# Shaping a nanobody against a bacterial gamma-glutamylcyclotransferase

A tryptophan sits in a glycine-rich loop of this bacterial gamma-glutamylcyclotransferase, offering its broad ring to a binder. The rest of the site includes tyrosines, a helix bearing a phenylalanine, and a cluster of glutamates. Our binder is a nanobody. None of these designs has been made or assayed, and every structure and binding effect is a prediction.

The target: MERLFIYGTLQPGGPNEHVLTAIGGEWEPAVIKGNLMEAGWGASMGYPGLILDDRGNDVQGHVFASSNLSAKWADLDAFEGEEYERIVAPVTLLTGEQVQAHVYVLRA

The starting nanobody: QVQLQESGGGLVQPGGSLRLSCSASGSTFSILRMGWYRQALGKQRELVANIGRGGTAFYIDSVKGRFTISRDNAKNMVYLQMNSLKPEDTAVYFCNAQRGGGVYVLEEDQYWGQGTQVTVSS

In silico complex, binder last:
């Protein structure tokens, strides 16, 4: 059983949800500590995404849990792209339980 | 600001092939993540394939081995080669550009073409 924290387009109801529903698994609402960065088109050429910060904001999202994820990490890494890295971090479920989940964050 | 124009759609028999093209305006093409989505009648728009600025491609399972996404940064073009077409591939195909990965993109950093119809019918 592996877990992925989702905070963007792959979430339930999001435009890319089908990428994860095709894998099959269970969703739980969750939060992760950090800050969402915005992209700029002018002088700043940064990319949008999450930077983890245990003193940061509650970033709302979902944990996707599935025994099928281990076979799909390479595909999901390609979907997200080289601007991001997948790391393991604590997330808090709405129950208050803290679990470890993979998450895609902006590469440093 | 990015503007996208698709071409290459049409009517084709099952088993046939089409090559979709998408031209992008603007000097920032090389940093964009490019993709193709499709929307069948009465269905939600779904991702088909995307390709990062470095050329790494992702495909949904139903098109793996049949479709190939590619990009030409010198010409500001992205392509979708569609082989072994099936009736279930019938849809309007949209070119998409975004600044960011698939996990998180702001609406204002995302751009869409007008769409091109692909119809697979005997």
């Amino acid at each position: 059983m592996e877990r992925l924290f989702i905070y963007g387009t792959l979430q339930p109801g999001g435009p890319n949800e089908h990428v994860l529903t095709a894998i099959g698994g269970e969703w739980e609402p969750a939060v992760i500590k950090g800050n969402l960065m915005e992209a700029g088109w002018g002088a700043s050429m940064g990319y949008p995404g999450l930077i983890l910060d245990d003193r940061g904001n509650d970033v709302q999202g979902h944990v996707f849990a599935s025994s099928n994820l281990s076979a799909k990490w390479a595909d999901l890494d390609a979907f997200e792209g080289e601007e991001y890295e997948r790391i393991v971090a604590p997330v808090t479920l709405l129950t208050g339980e803290q679990v470890q989940a993979h998450v895609y964050v902006l590469r440093a | 600001q990015v503007q996208l124009q698709e071409s290459g759609g049409g009517l084709v028999q099952p088993g046939g092939s089409l090559r979709l093209s998408c031209s992008a305006s603007g000097s920032t093409f090389s940093i964009l993540r490019m993709g193709w989505y499709r929307q069948a009648l009465g269905k939600q728009r779904e991702l088909v394939a995307n390709i990062g600025r470095g050329g790494t491609a992702f495909y949904i399972d139903s098109v793996k081995g049949r479709f190939t996404i590619s990009r030409d940064n010198a010409k500001n073009m992205v392509y979708l080669q569609m082989n072994s077409l099936k009736p279930e591939d019938t849809a309007v195909y949209f070119c998409n550009a975004q600044r960011g990965g698939g996990v998180y993109v702001l609406e204002e950093d995302q751009y869409w073409g007008q769409g091109t119809q692909v119809t697979v019918s005997s």

Numbering runs sequentially along each chain, with no antibody scheme. At the start, the nanobody's CDR1 and CDR3 loops meet that tryptophan, the target's W41, while CDR2 lies against the helix carrying target A78 and F79. Each trial mutates the reference, the best design so far. Residues belong to the nanobody unless assigned to the target.

1. What does I31→L + R99→A + Y111→N do across CDR1 and CDR3? It gives a predicted loss. R99 lies along target A39, W41, M45 and Y47 and hydrogen-bonds to that loop's backbone, whereas alanine only grazes the loop. N111 gives up the tyrosine's contact with target W41, and L31 stays against target M45. Thinner coverage of the loop is a plausible cause.

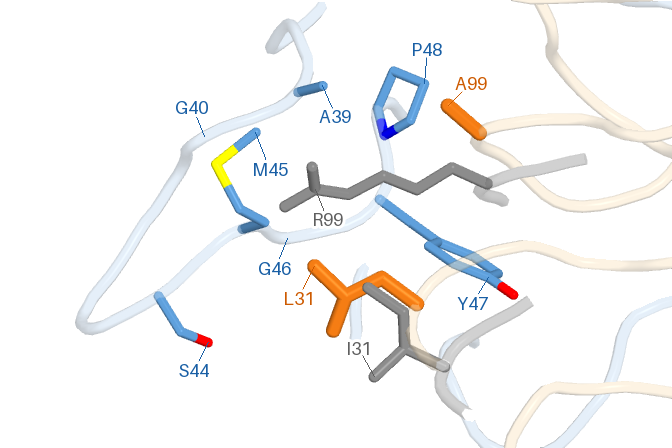
R99→A and I31→L beside target A39, M45 and Y47, with old side chains gray, new ones orange and target residues blue. Dashes in these pictures mark polar contacts in a single prediction; some don't hold up in repeat predictions, and the text doesn't count them.

2. How about F58→N in CDR2 with R99→L in CDR3? The pair ranks far worse. No reliable pose emerges, so there are no new contacts to read. Small, polar asparagine seems a poor substitute for a ring resting on target V19, D75, A78 and F79, but either mutation could be responsible.

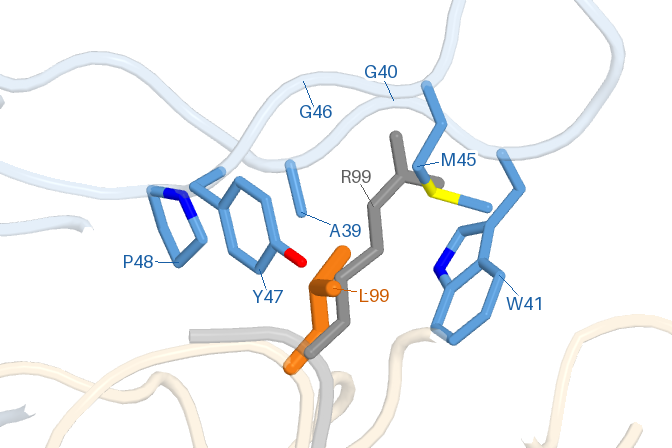
R99→L with target W41, M45 and Y47.

3. What comes of V103→G + Y104→Q in CDR3? This is a predicted gain, and it becomes the reference. G103 sheds valine's packing but keeps backbone hydrogen bonds to target T9 and E80. Q104 leaves the tyrosine's spot by target L36, P48 and G49, stays against target Y7 and hydrogen-bonds to target E80. Nearby, G102 adds backbone bonds to target N16 and F79, suggesting that the slimmer loop seats better.

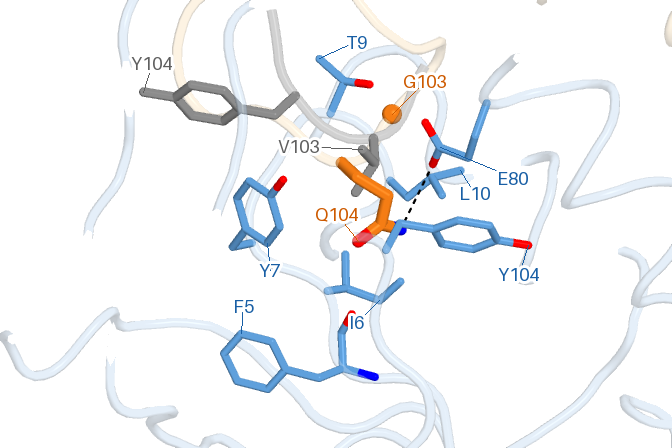
Y104→Q and V103→G near target Y7, T9 and E80.

4. Staying in CDR3, how does G100→Y + Q104→K fare? The predicted loss is large, and the model cannot place the nanobody with confidence. G100 sits just off target Y47, P48 and Y84, where a ring may not fit. Lysine might seem to suit target E80, but its own effect cannot be separated.

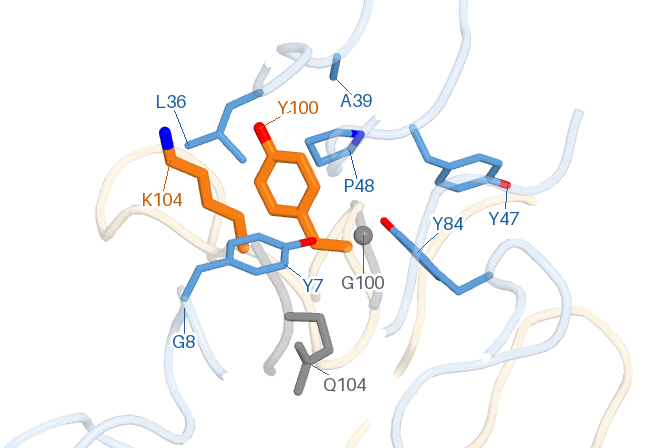
Q104→K and G100→Y, laid onto the earlier design's pose, with target Y7, Y47, P48 and Y84.

5. What happens with R99→L + V105→P, both in CDR3? The design ranks better and takes over as the reference. L99 trades arginine's bond to the target M45 backbone for nonpolar contact with target W41, staying against target Y47. V105 only brushes target T9, while P105 rests on target Y7 and G8 and may stiffen the loop. Leucine is evidently tolerable at 99, which casts suspicion on F58→N in trial 2.

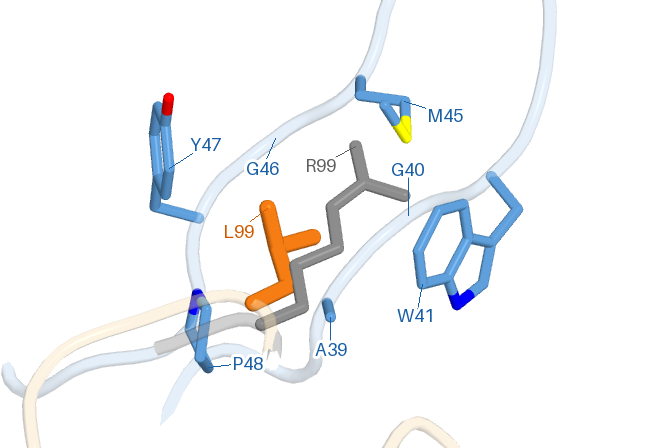
R99→L beside target W41, Y47 and P48.

6. And L99→R + G101→D in the same loop? A large predicted loss follows. R99 reaches target A39 and the G40 backbone. D101 hydrogen-bonds to target T9 but puts a negative charge beside target E80, and G102 loses its bonds to target T9 and N16. Since arginine has served at 99 before, the aspartate is the likelier cause.

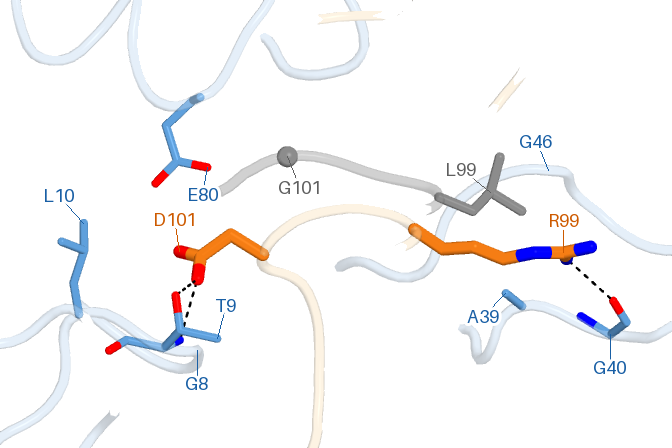
L99→R and G101→D with target T9, A39, G40 and E80.

7. What about one mutation in each CDR, T28→S + A57→F + G103→V? This ranks far worse. S28 loses a faint contact with target W41, and F57, like the alanine, hardly meets target A78. V103 presses against target Y7, Y84 and Y104 but lacks glycine's backbone bond to target T9. Its bulk may unseat the loop, though the other mutations could contribute.

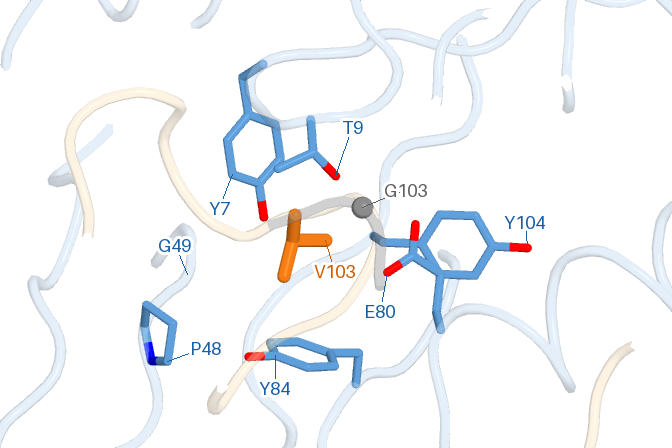
G103→V among target Y7, T9, Y84 and Y104.

8. Where does G100→R + G101→I leave CDR3? It ranks far worse, with no trustworthy pose. In the reference, G101 bonds to target Y84 through its backbone. Glycine allows tight turns and close approach, and these large side chains probably interfere with one or both.

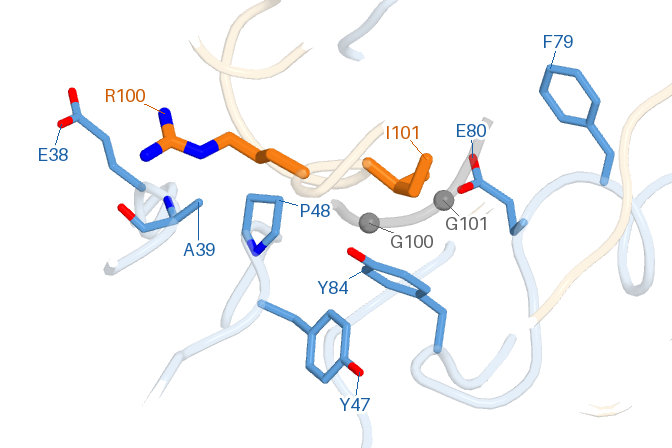
G100→R and G101→I, laid onto the earlier design's pose, near target Y47, P48, E80 and Y84.

9. What is the effect of R53→Y in CDR2 with L99→G + G101→S in CDR3? The result is a large predicted loss, and the pose is too uncertain to interpret. The mutations remove the arginine that bonds to target Y47, the leucine covering target W41, and a loop glycine. Any of these could matter.

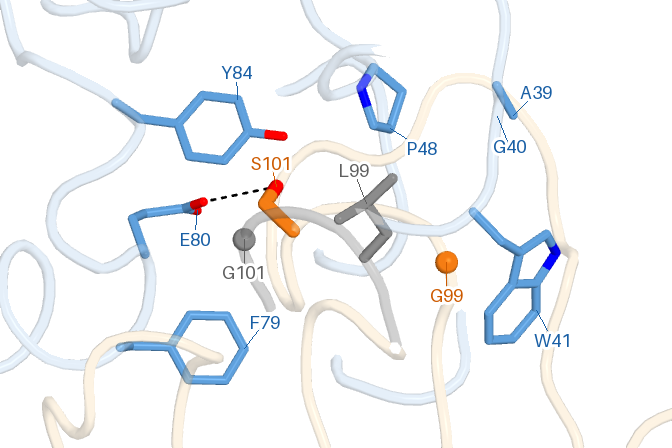
L99→G and G101→S with target W41, P48, E80 and Y84.

10. How does T56→I in CDR2 combine with G103→I in CDR3? The combination ranks worse. I56 rests on target A78, as threonine does. I103 meets target Y7 and Y84, but its backbone bond to target T9 disappears, as do the bonds from G101 to target Y84 and G102 to target N16. New backbone bonds from G102 apparently fail to compensate.

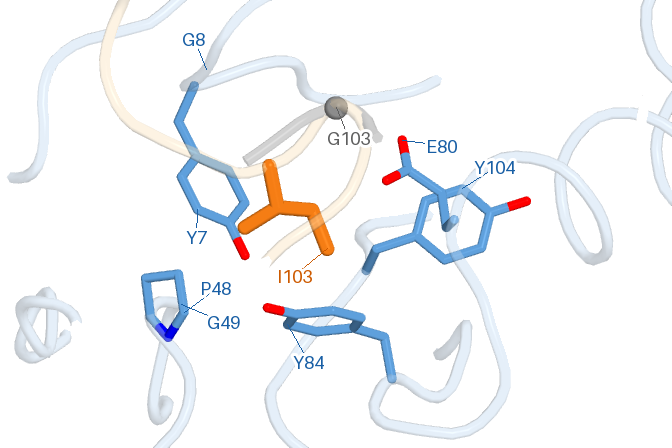
G103→I beside target Y7, E80 and Y84.

11. What do G54→S + T56→I in CDR2 and L99→R in CDR3 bring? They bring a predicted gain and a new reference. S54 hydrogen-bonds to target E82, which glycine only skims, and a hydroxyl suits that carboxylate. I56 offers target A78 a more nonpolar partner, and R99 stretches along target A39, M45 and Y47. The credit cannot be divided, but the result points toward G101→D and G103→I as the problems in trials 6 and 10.

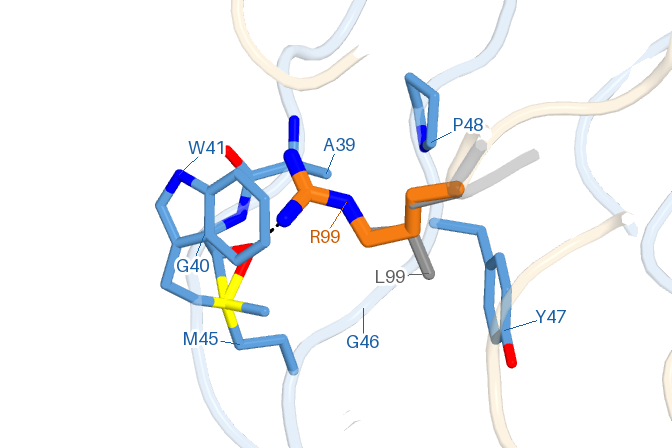
L99→R along target A39, M45 and Y47.

12. How does S54→H in CDR2 do alongside G100→N in CDR3? The variant ranks worse. H54 keeps the hydrogen bond to target E82 and adds packing there, while N100 settles against target P48, which glycine scarcely reaches. These contacts do not explain the loss, though replacing glycine may strain the loop.

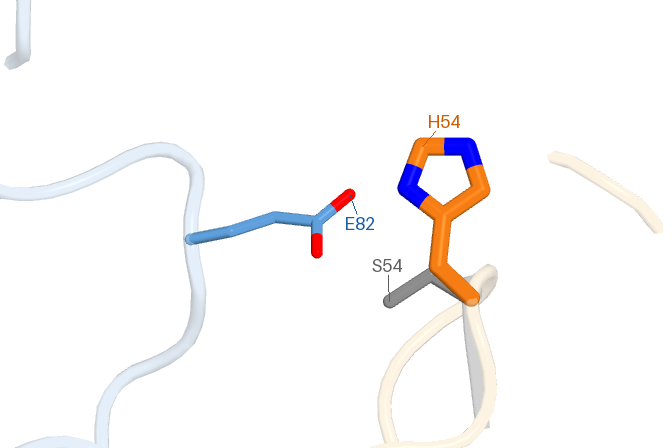
S54→H next to target E82.

13. What if CDR3 takes two aromatic rings, G102→Y + Q104→F? The predicted loss is large. Y102 leans on target F79 but loses glycine's backbone bond to it. F104 touches target Y7 and G49, yet cannot make glutamine's hydrogen bonds to target Y7 and E80. Packing seems a poor exchange for polar contacts here.

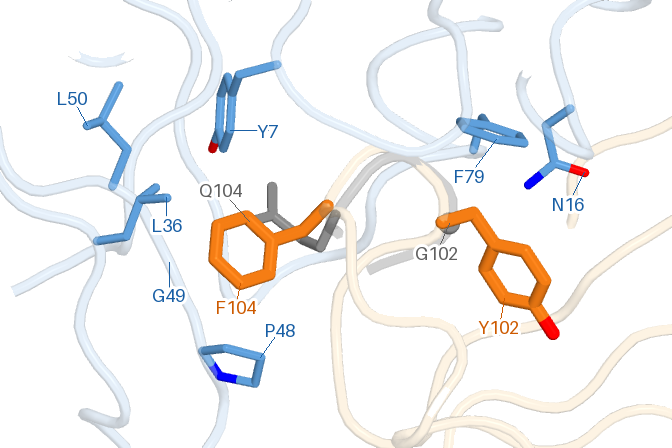
Q104→F and G102→Y with target Y7, N16, G49 and F79.

14. What follows from I31→P in CDR1 and R53→Y + S54→T in CDR2? A predicted loss. P31 touches target Y47 without isoleucine's backbone bond to it, and T54 still bonds to target E82. Neutral Y53 gives up arginine's salt bridges to target E82 and E83, probably the main cost on such an acidic patch.

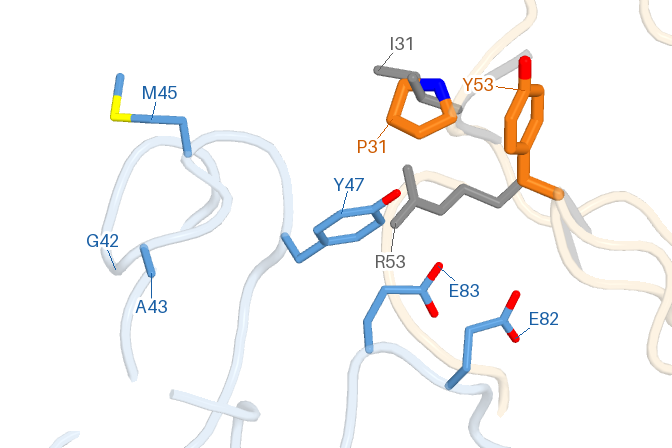
I31→P and R53→Y near target Y47, E82 and E83.

15. How does R33→Q in CDR1 fare with G103→K in CDR3? It ranks far worse. Q33 bonds to the backbone of target F79, where arginine bonds to that of A78. K103 gains a salt bridge to target E80 but loses glycine's backbone bonds, and G101 and G102 lose some of theirs. Even a complementary charge seems not to pay for disturbing this loop.

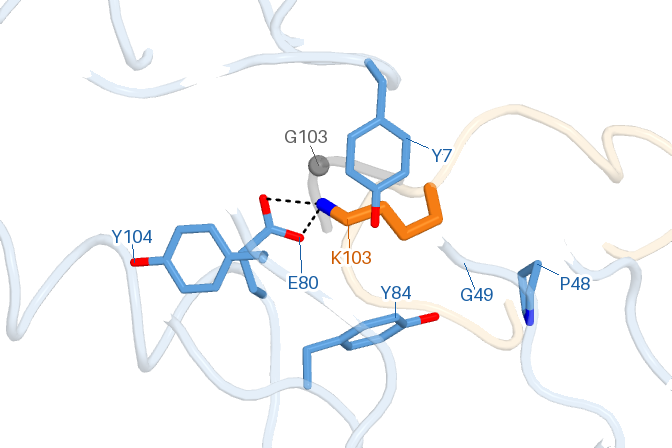
G103→K with target Y7, E80 and Y84, the old binder laid onto the new pose.

16. And R33→L + G103→Y at the same positions? This gives a large predicted loss. L33 cannot make arginine's hydrogen bond and only brushes target F79. Y103 lies against target Y7, L36, P48 and G49, as the starting Y104 does, but forfeits the backbone bonds to target T9 and E80. Q104 also loses its bond to target Y7. Both mutations plausibly contribute.

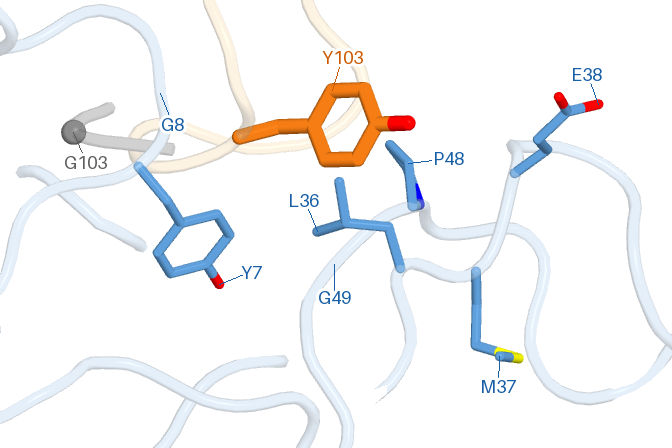
G103→Y with target Y7, L36, P48 and G49, the old binder laid onto the new pose.

17. What does F58→L in CDR2 do with Y111→R in CDR3? The design ranks far worse. Where phenylalanine spans target V19, D75, A78 and F79, leucine holds only F79, and framework L47 loses its bond to target H18. R111 makes closer contact with target W41 than the tyrosine does, so the lost ring at 58 is the more likely cause.

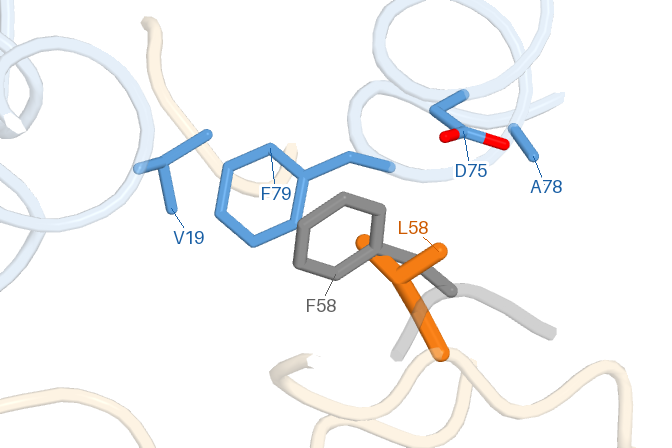
F58→L facing target V19, D75, A78 and F79.

The best design is the one from trial 11, which carries G54→S + T56→I + V103→G + Y104→Q + V105→P, with arginine back at 99. It ranks far better than the start, and its predicted interface is confident.

Its sequence: QVQLQESGGGLVQPGGSLRLSCSASGSTFSILRMGWYRQALGKQRELVANIGRSGIAFYIDSVKGRFTISRDNAKNMVYLQMNSLKPEDTAVYFCNAQRGGGGQPLEEDQYWGQGTQVTVSS

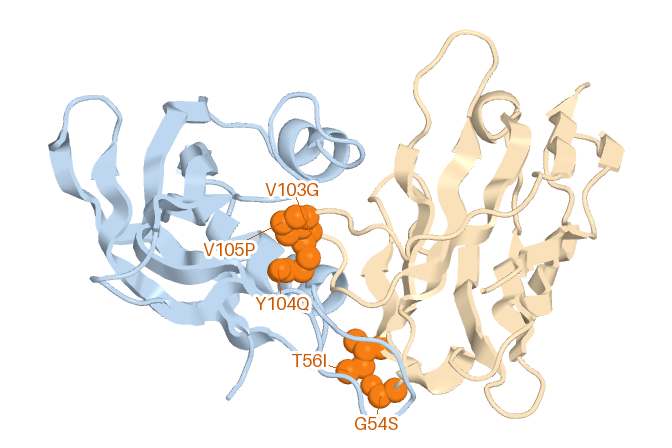
The whole final complex, with the target pale blue, the nanobody pale orange and side chains that differ from the start as orange spheres.

So what does this target want? Every trial changes several residues, so advice on single positions is inference. The predictions favor glycines from 100 to 103, letting the CDR3 backbone bond to target T9, N16, F79, E80 and Y84. Next come a polar glutamine at 104 for target Y7 and E80, and proline at 105 against target Y7 and G8. Position 99 suits arginine or leucine, both long enough to lie against target Y47.

Elsewhere, they favor an aromatic ring at 58 over target V19, A78 and F79, with isoleucine at 56 beside it. Arginine at 53 and serine at 54 suit the acidic patch at target E82 and E83, and arginine at 33 reaches the target A78 backbone. The predictions argue against shrinking 58, removing the charge at 53, placing an acid near target E80, or adding side chains to the glycine stretch, even ones that make new contacts.